Engineer: The target is a bacterial DUF4304 domain-containing protein: MLERVFQELRAIGMEPRIVDFPGFSISGQAIVLDIDVKHGRFKDKTVTLALSFQEDAYPEYPPHFVHFKSSISTPIATRHSTHDFEGENWSAYSLPPSDFWDGLKSSEKNMRTYYQRHLLRVLARL

The starting minibinder is: MSEEERIARRRERRREAPPELRRAIWRHYDERLEGIPPDDIREFFRRFLDAADEQFERNGPPDGSRRDLDRREAALKRIVEEIVEEIRRER

Structure prediction before any mutation:
Amino acid sequence: MLERVFQELRAIGMEPRIVDFPGFSISGQAIVLDIDVKHGRFKDKTVTLALSFQEDAYPEYPPHFVHFKSSISTPIATRHSTHDFEGENWSAYSLPPSDFWDGLKSSEKNMRTYYQRHLLRVLARL
Amino acid sequence: MSEEERIARRRERRREAPPELRRAIWRHYDERLEGIPPDDIREFFRRFLDAADEQFERNGPPDGSRRDLDRREAALKRIVEEIVEEIRRER
Repeated sequence: MLERVFQELRAIGMEPRIVDFPGFSISGQAIVLDIDVKHGRFKDKTVTLALSFQEDAYPEYPPHFVHFKSSISTPIATRHSTHDFEGENWSAYSLPPSDFWDGLKSSEKNMRTYYQRHLLRVLARL
Repeated sequence: MSEEERIARRRERRREAPPELRRAIWRHYDERLEGIPPDDIREFFRRFLDAADEQFERNGPPDGSRRDLDRREAALKRIVEEIVEEIRRER
């Protein structure tokens, strides 16, 4: 499942990392991305985020948690929990794209769509 | 059952699940897991996914009726509550 996500992100020109991110899922793994933000408070900056997934859920279900470094203070959602990773504290947010993800054709349920239609909007609202 | 068979059945359950059911259950367990340590979130999903698979095996695919949807939602929410309570007692 994460290999598919990894390959889809590489195909759109990103540099994903599969990391050990204990908790949040049975595998204890997540995908870490650096994203250049185009709009909002972080415009023209790079934001590092992590995505964790419910086990064996993708692509039927989108990423479950979006994680940011806790130094990012944001009103976009209630912070679900915090944890330490690679020497920094991270905050987990449940930010499902449920409305639009449910309306996608199976061929559109991919990381290109998730990034373009959901993640960029999340980053604009930080 | 084999790992491959478990994965295949879980995928079938997810393909068959009405979006309304998925959203309701997702909202419910996210509310119940708020503030819970990451390792307990992992344990919740280990138990919840197994229990959801058992429900699917017992009940078969959703039949599309509101009565069936409501019954499945109630059963899955009860499973969420039972698992959260179990995890709390173990701490």

Analyst: All structures and binding outcomes here come from computational prediction, not measurement.

Engineer: The first variant has R11Q in helix 1, E34K in a loop and L49N in helix 3. The old residues only graze the target: R11 at D56, E34 around H80, and L49 at I26, Q54 and E55. What happens?

Analyst: Predicted binding is stronger, and this becomes the parent sequence. K34 packs against target T78 and H80, N49 hydrogen-bonds to target Q54, and Q11 stays marginal. Firmer contacts may explain the gain, but no single replacement can take the credit.

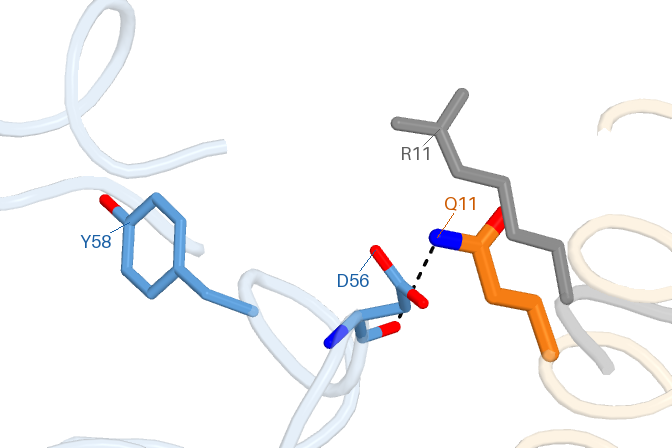
R11Q near target D56 and Y58, with the old side chain gray, the new one orange and target residues blue. Dashes in these pictures mark polar contacts in a single prediction; a bond that most other predictions lack is treated as absent in the text.

Engineer: What about R6Y, R14I and A17T? R14, in helix 1, hydrogen-bonds to the backbone of target E55 and D56 and lies against A57 and Y61. R6 brushes target D56, and A17 has no steady contact.

Analyst: Predicted affinity increases, so all three join the parent sequence. I14 gives up the hydrogen bonds and packs against target A57, E60 and Y61, a patch that may suit a compact hydrophobic group. T17 grazes target Y61, while Y6 makes no lasting contact.

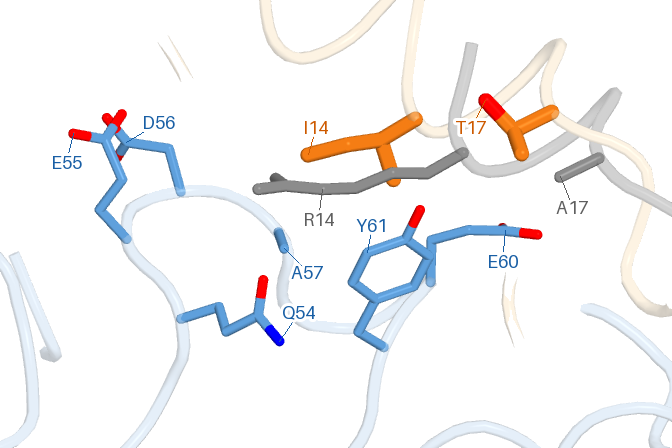
R14I and A17T with target Q54 to A57, E60 and Y61.

Engineer: In helix 2, P19 rests on target D102, and R23 lies against S98 while forming salt bridges with D99 and D102. How do P19N and R23N fare?

Analyst: The predicted loss is large, and no reliable bound arrangement emerges. Asparagine is short and neutral, so it probably cannot stand in for arginine at this acidic patch, though losing the proline may also matter.

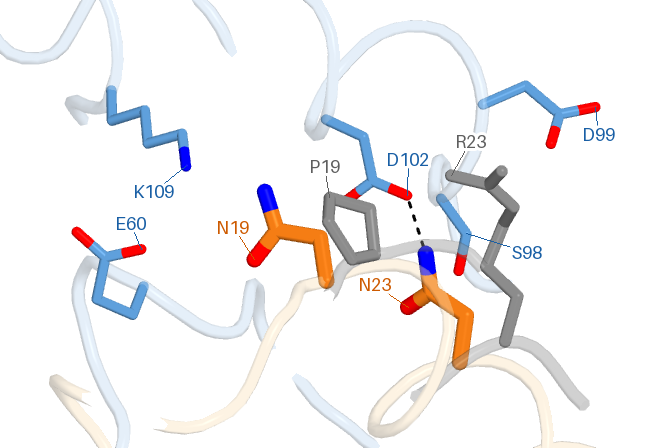
R23N and P19N near target S98, D99 and D102.

Engineer: Next come D30K, G35K and F45Y. D30 hydrogen-bonds to target H64, S94 and H80, G35 pairs backbone to backbone with H80, and F45 sits against target Q54, H64 and F65.

Analyst: Together they are predicted to impair binding. K30 keeps the bonds to target H80 and S94 but not H64, and K35 loses the backbone pairing, perhaps because the loop needs glycine's flexibility. Y45 hydrogen-bonds to target H64 but leaves Q54 and F65.

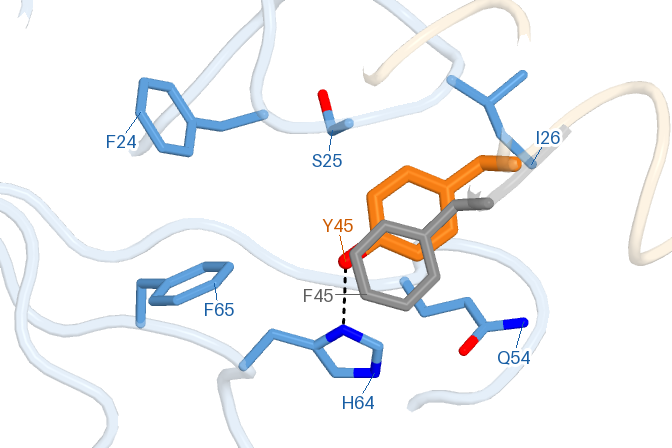
F45Y among target I26, Q54, H64 and F65.

Engineer: And W26E, Y29I and K34S? W26, in helix 2, lies against target Y61, P62, H64 and P96. Y29 hydrogen-bonds to target Q54 and touches H64, and K34 rests on T78 and H80.

Analyst: Predicted affinity decreases sharply. E26 hydrogen-bonds to target Y61 and S98 but retains only the P96 packing, I29 loses contact, and S34 hardly reaches H80. Binder R23 also loses its salt bridges. The new polar bonds seem a poor trade for broad aromatic packing.

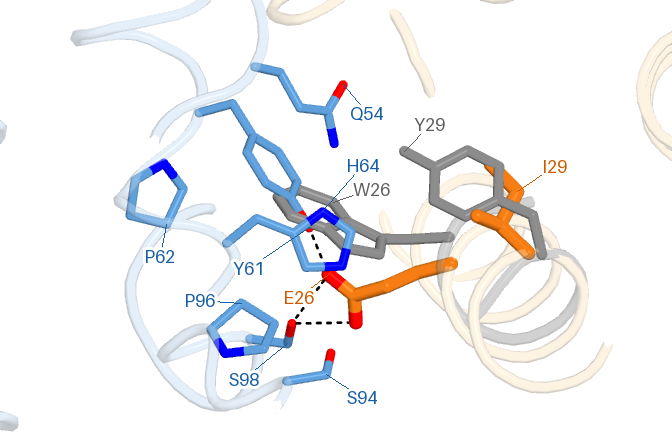
W26E and Y29I with target Q54, Y61, P62, H64 and P96.

Engineer: Suppose W26I takes that tryptophan's place on the target's rings, alongside K34F at the T78 and H80 contact and N49E, where the asparagine now just skims target I26 and Q54.

Analyst: Predicted binding is much weaker. I26 of the binder only brushes target Q54 and H64, F34 keeps the lysine's partners, and E49 remains peripheral. Hydrophobicity alone is probably insufficient at position 26, where tryptophan's wide face spans several target residues.

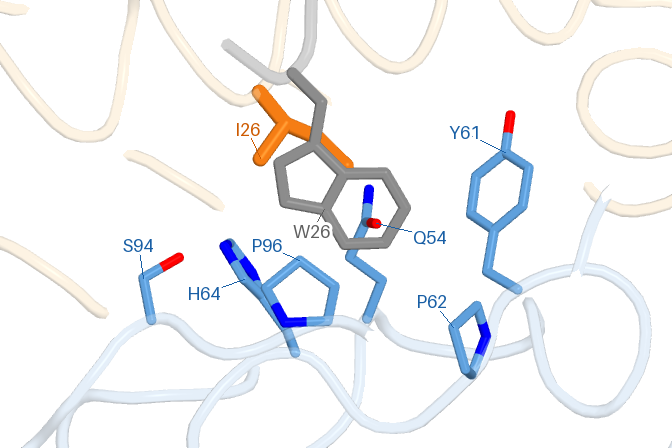
W26I near target Y61, P62, H64 and P96.

Engineer: Another variant pairs W26E with R42G. Besides the tryptophan's packing, this concerns R42 in helix 3, which lies against target G23 and I26 and hydrogen-bonds to the backbone of I26 and S27.

Analyst: The pair brings a large predicted loss, with no dependable complex. It removes large side chains from two separate contact regions, and glycine may also loosen the helix. Either replacement could be enough.

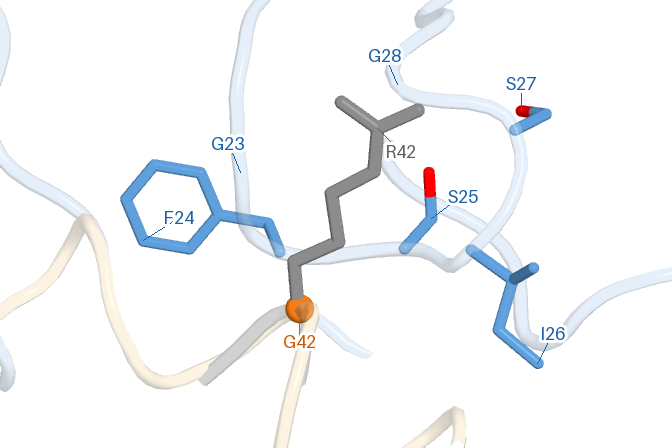
R42G beside target G23 to G28, with the variant overlaid on the parent's pose.

Engineer: What do I14F and L33I do? I14 sits on target A57, E60 and Y61, while L33, in helix 2, only grazes target H80.

Analyst: They are predicted to impair binding severely. F14 keeps those partners and adds target D56, and I33 brushes F65 and H80. The contacts don't explain the drop, although ring bulk or a beta-branched residue in helix 2 could impose strain.

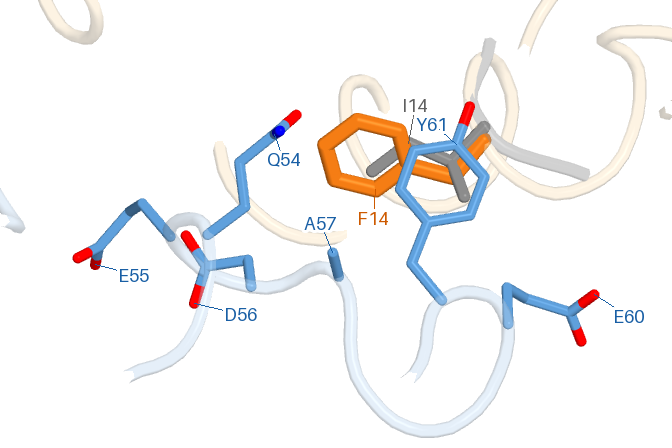
I14F with target D56, A57, E60 and Y61.

Engineer: Consider Y6E and R42F. Y6 has no steady partner, and R42 binds the backbone of target I26 and S27.

Analyst: Predicted affinity falls steeply, leaving no credible binding mode. Phenylalanine's side chain cannot donate arginine's hydrogen bonds, which is a plausible cause. E6 also adds negative charge to a helix that faces acidic target residues.

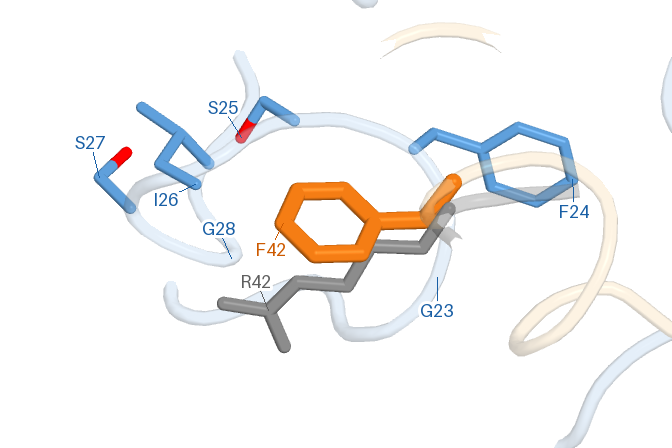
R42F beside target G23 to G28.

Engineer: How about I14K and I36M? I14 covers target A57, E60 and Y61, and the loop residue I36 lightly touches target H80 and S81.

Analyst: Binding is predicted to be far weaker. K14 hydrogen-bonds to the backbone of target E55 but no longer packs against E60, and M36 just skims S81. Like the original arginine, lysine may fit this patch less well than isoleucine, despite the acids nearby.

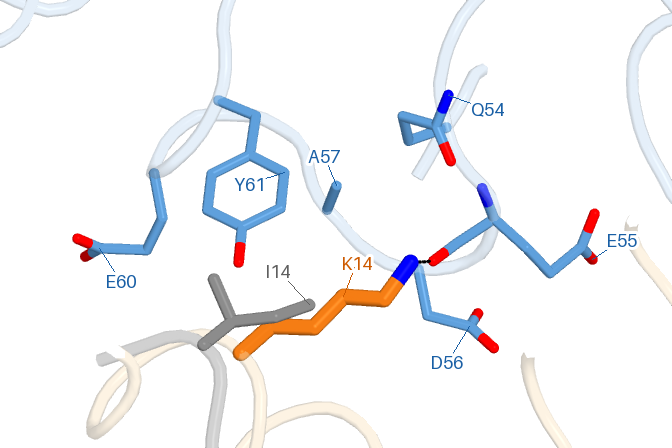
I14K with target E55, A57, E60 and Y61.

Engineer: Now that same I36M comes with I7V, in helix 1, where I7 rests against target D56.

Analyst: This combination is predicted to improve binding and becomes the parent sequence. V7 keeps the D56 contact, the M36 backbone hydrogen-bonds to target S81, and binder D30 gains a bond to H80. The loop may be seated better. Since methionine is tolerated here, I14K is the likelier cause of the preceding loss.

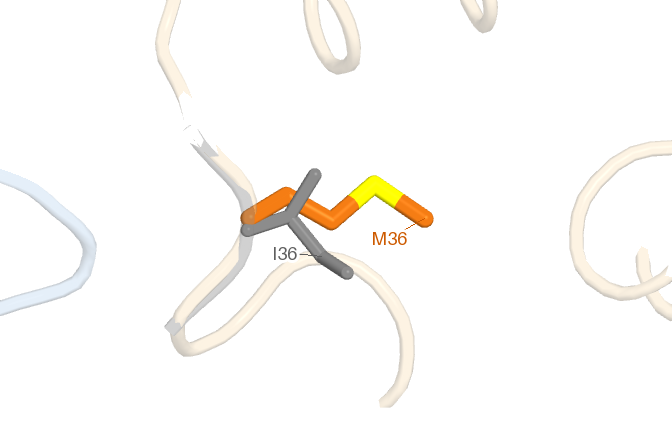
I36M, with no target residue close enough to be drawn.

Engineer: What follows from R23Y and G35P? R23 forms salt bridges with target D99 and D102, and G35 makes the backbone pairing with H80.

Analyst: A large predicted loss follows, and the binder finds no convincing pose. Tyrosine lacks the positive charge, while proline restricts the loop and has no backbone NH to donate. Both could disrupt polar anchors.

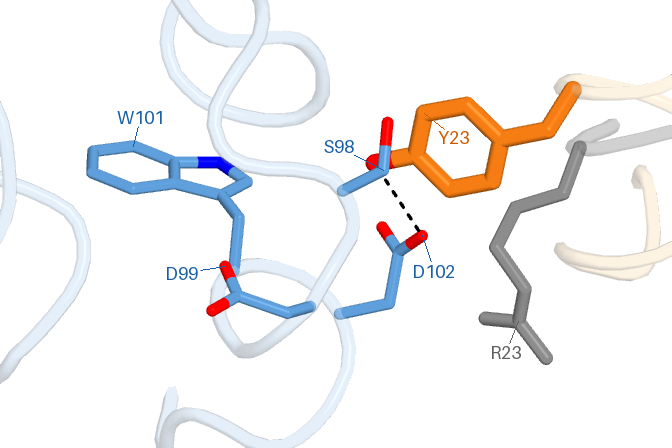
R23Y near target S98, D99, W101 and D102.

Engineer: Take R13N, E16Q and D39E. R13 and E16 have no lasting target contact, and D39, in helix 3, brushes target P22 and G23.

Analyst: Predicted affinity is essentially unchanged, so the parent sequence stays. N13 and Q16 remain uninvolved. E39 hydrogen-bonds to the backbone of target G23, but a bond at the rim may be worth little when water can substitute.

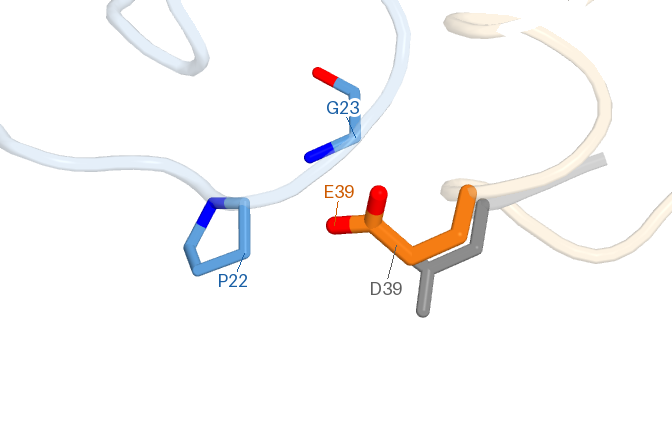
D39E beside target P22 and G23.

Engineer: And R22W, K34R and D39V? R22, in helix 2, hydrogen-bonds to the backbone of target E60, lies on Y61 and forms a salt bridge with D102, though it sits near the like-charged K109. K34 touches target T78 and H80, and D39 skims P22 and G23.

Analyst: Predicted binding weakens greatly. W22 packs against and hydrogen-bonds to target Y61 but loses E60 and D102. R34 trades target T78 for a bond to the R79 backbone, and V39 has no steady contact. The salt bridge may be worth more than relief from K109.

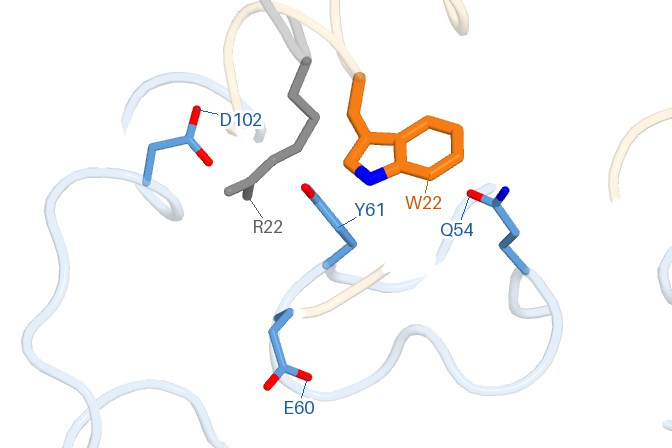
R22W with target Q54, E60, Y61 and D102.

Engineer: Staying in helix 2, what about W26Y, R27N and D30I? W26 lies against target P62, H64 and P96, R27 grazes D99, and D30 hydrogen-bonds to H80 and S94.

Analyst: Predicted affinity decreases. Y26 keeps only target P96, N27 loses touch, and I30 packs against target F65, H80 and S94 without the hydrogen bonds. A smaller ring seems to cover too little, and nonpolar packing may not make up for aspartate's bonds.

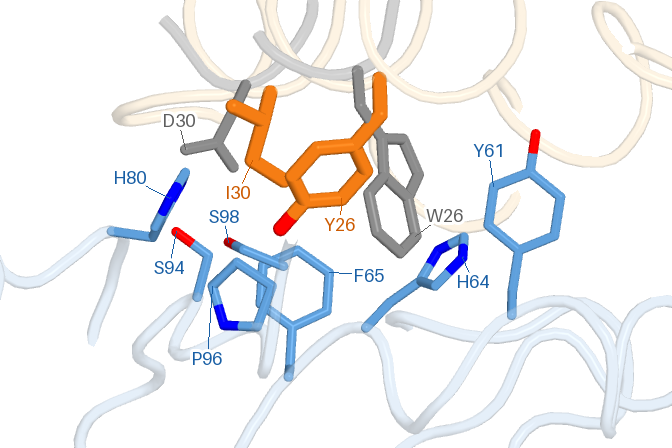
W26Y and D30I among target H64, F65, H80, S94 and P96.

Engineer: D39E returns, this time with R66Q. D39 is at the edge by target P22 and G23, and R66, in helix 4, has no steady target contact.

Analyst: Predicted binding stays about level, and neither replacement is kept. E39 only brushes target G23 here, and Q66 stays out of the interface. Aspartate and glutamate look interchangeable at position 39.

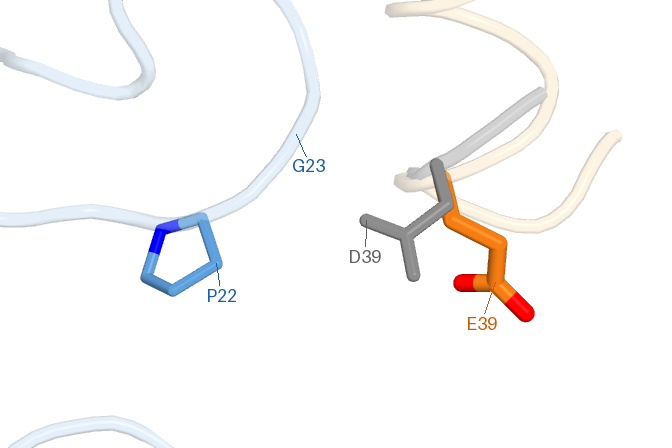
D39E next to target P22 and G23.

Engineer: How do K34L, R46W and N49Y compare? K34 rests on target T78 and H80. In helix 3, R46 skims target I26, and N49 skims I26 and Q54.

Analyst: The result is a predicted loss. L34 keeps the lysine's partners, both new rings pack against target I26, and Y49 also touches E55 and hydrogen-bonds to Q54. However, binder Y29 loses its own bond to Q54, and V7 leaves D56. The added bulk may displace existing contacts.

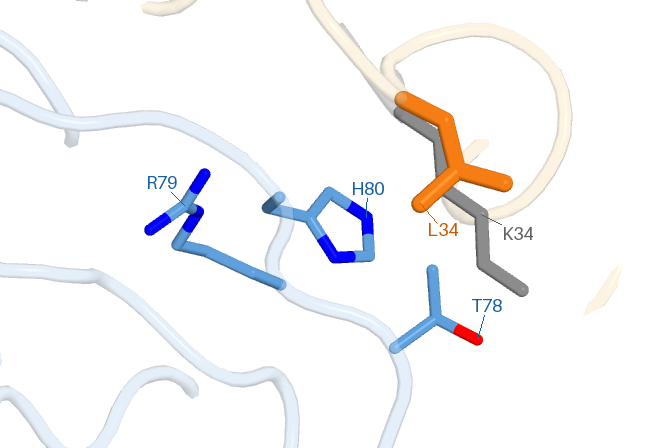
K34L with target T78, R79 and H80.

Engineer: What of I14L, R23M and D30Q? I14 packs against target A57, E60 and Y61, R23 pairs with D99 and D102, and D30 bonds to H80 and S94.

Analyst: Predicted affinity drops heavily, with no trustworthy docked structure. Methionine has much of arginine's length but no charge, consistent with the other losses involving position 23. With three contact sites changed, leucine and glutamine can't be judged separately.

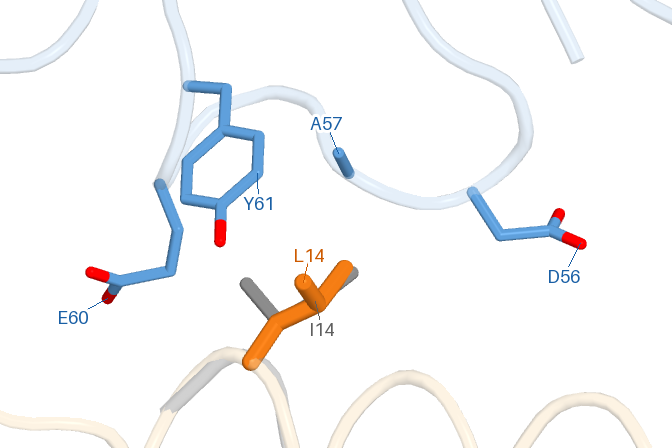
I14L near target D56, A57, E60 and Y61, with the variant overlaid on the parent's pose.

Engineer: And R10Q with R46F? R10, in helix 1, lightly touches target I26 and E55, and R46 grazes I26.

Analyst: They are predicted to impair binding strongly. Q10 brushes target D56, F46 still just skims I26, and binder K34 loses target T78. These small shifts hardly account for the result. Removing two positive charges might weaken attraction to the acidic target surface.

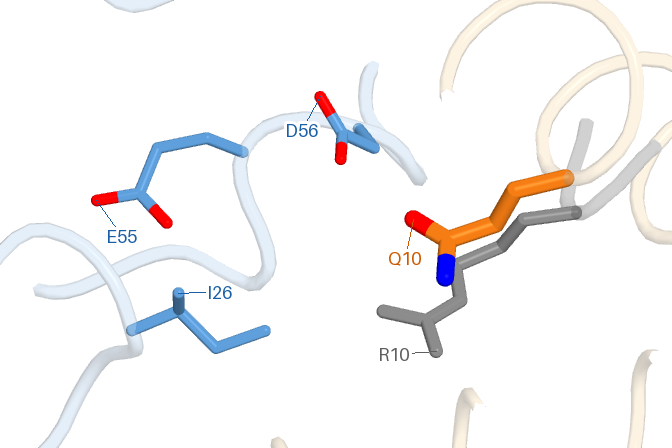
R10Q near target I26, E55 and D56.

Engineer: Which design comes out best overall?

Analyst: The one carrying R6Y, I7V, R11Q, R14I, A17T, E34K, I36M and L49N. Its modelled interface is confident, and its predicted binding is much stronger than the starting design's.

Its sequence is: MSEEEYVARRQERIRETPPELRRAIWRHYDERLKGMPPDDIREFFRRFNDAADEQFERNGPPDGSRRDLDRREAALKRIVEEIVEEIRRER

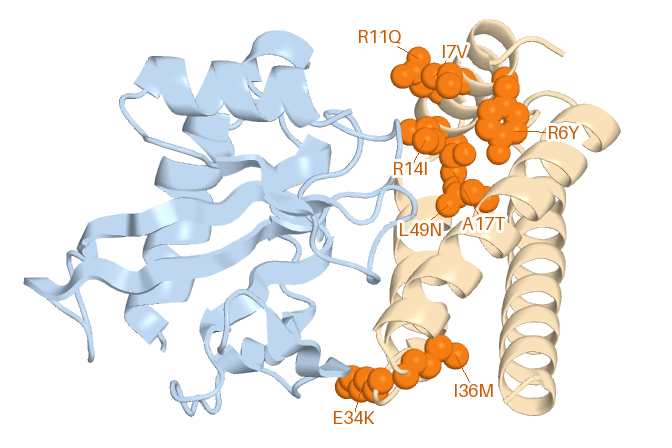
The final complex, with the target pale blue, the binder pale orange and side chains that differ from the start as orange spheres.

Engineer: So what does this target want from a binder?

Analyst: Replacements came in groups, so individual roles are inferences. The predictions favor tryptophan at binder position 26, spread over target P62, H64 and P96, and arginines at 22 and 23 facing the acidic D99 and D102 patch. They favor isoleucine at 14 against target A57, E60 and Y61, tyrosine at 29 bonding to Q54, and aspartate at 30 bonding to H80 and S94.

In the binder's loop, they favor K34 on target T78 and H80, with G35 and M36 making backbone bonds to H80 and S81. In helix 3, R42 bonds to the target's I26 backbone, while P38, I41 and F45 supply packing across target F24, F65 and H64.

Binder positions 13, 16, 39 and 66 appear to tolerate the polar replacements tried. The predictions argue against shrinking W26, neutralizing R22, R23 or R42, replacing G35, or putting lysine or a ring at 14. They also discourage trading peripheral arginines such as R46 for aromatic bulk, even when that adds contacts.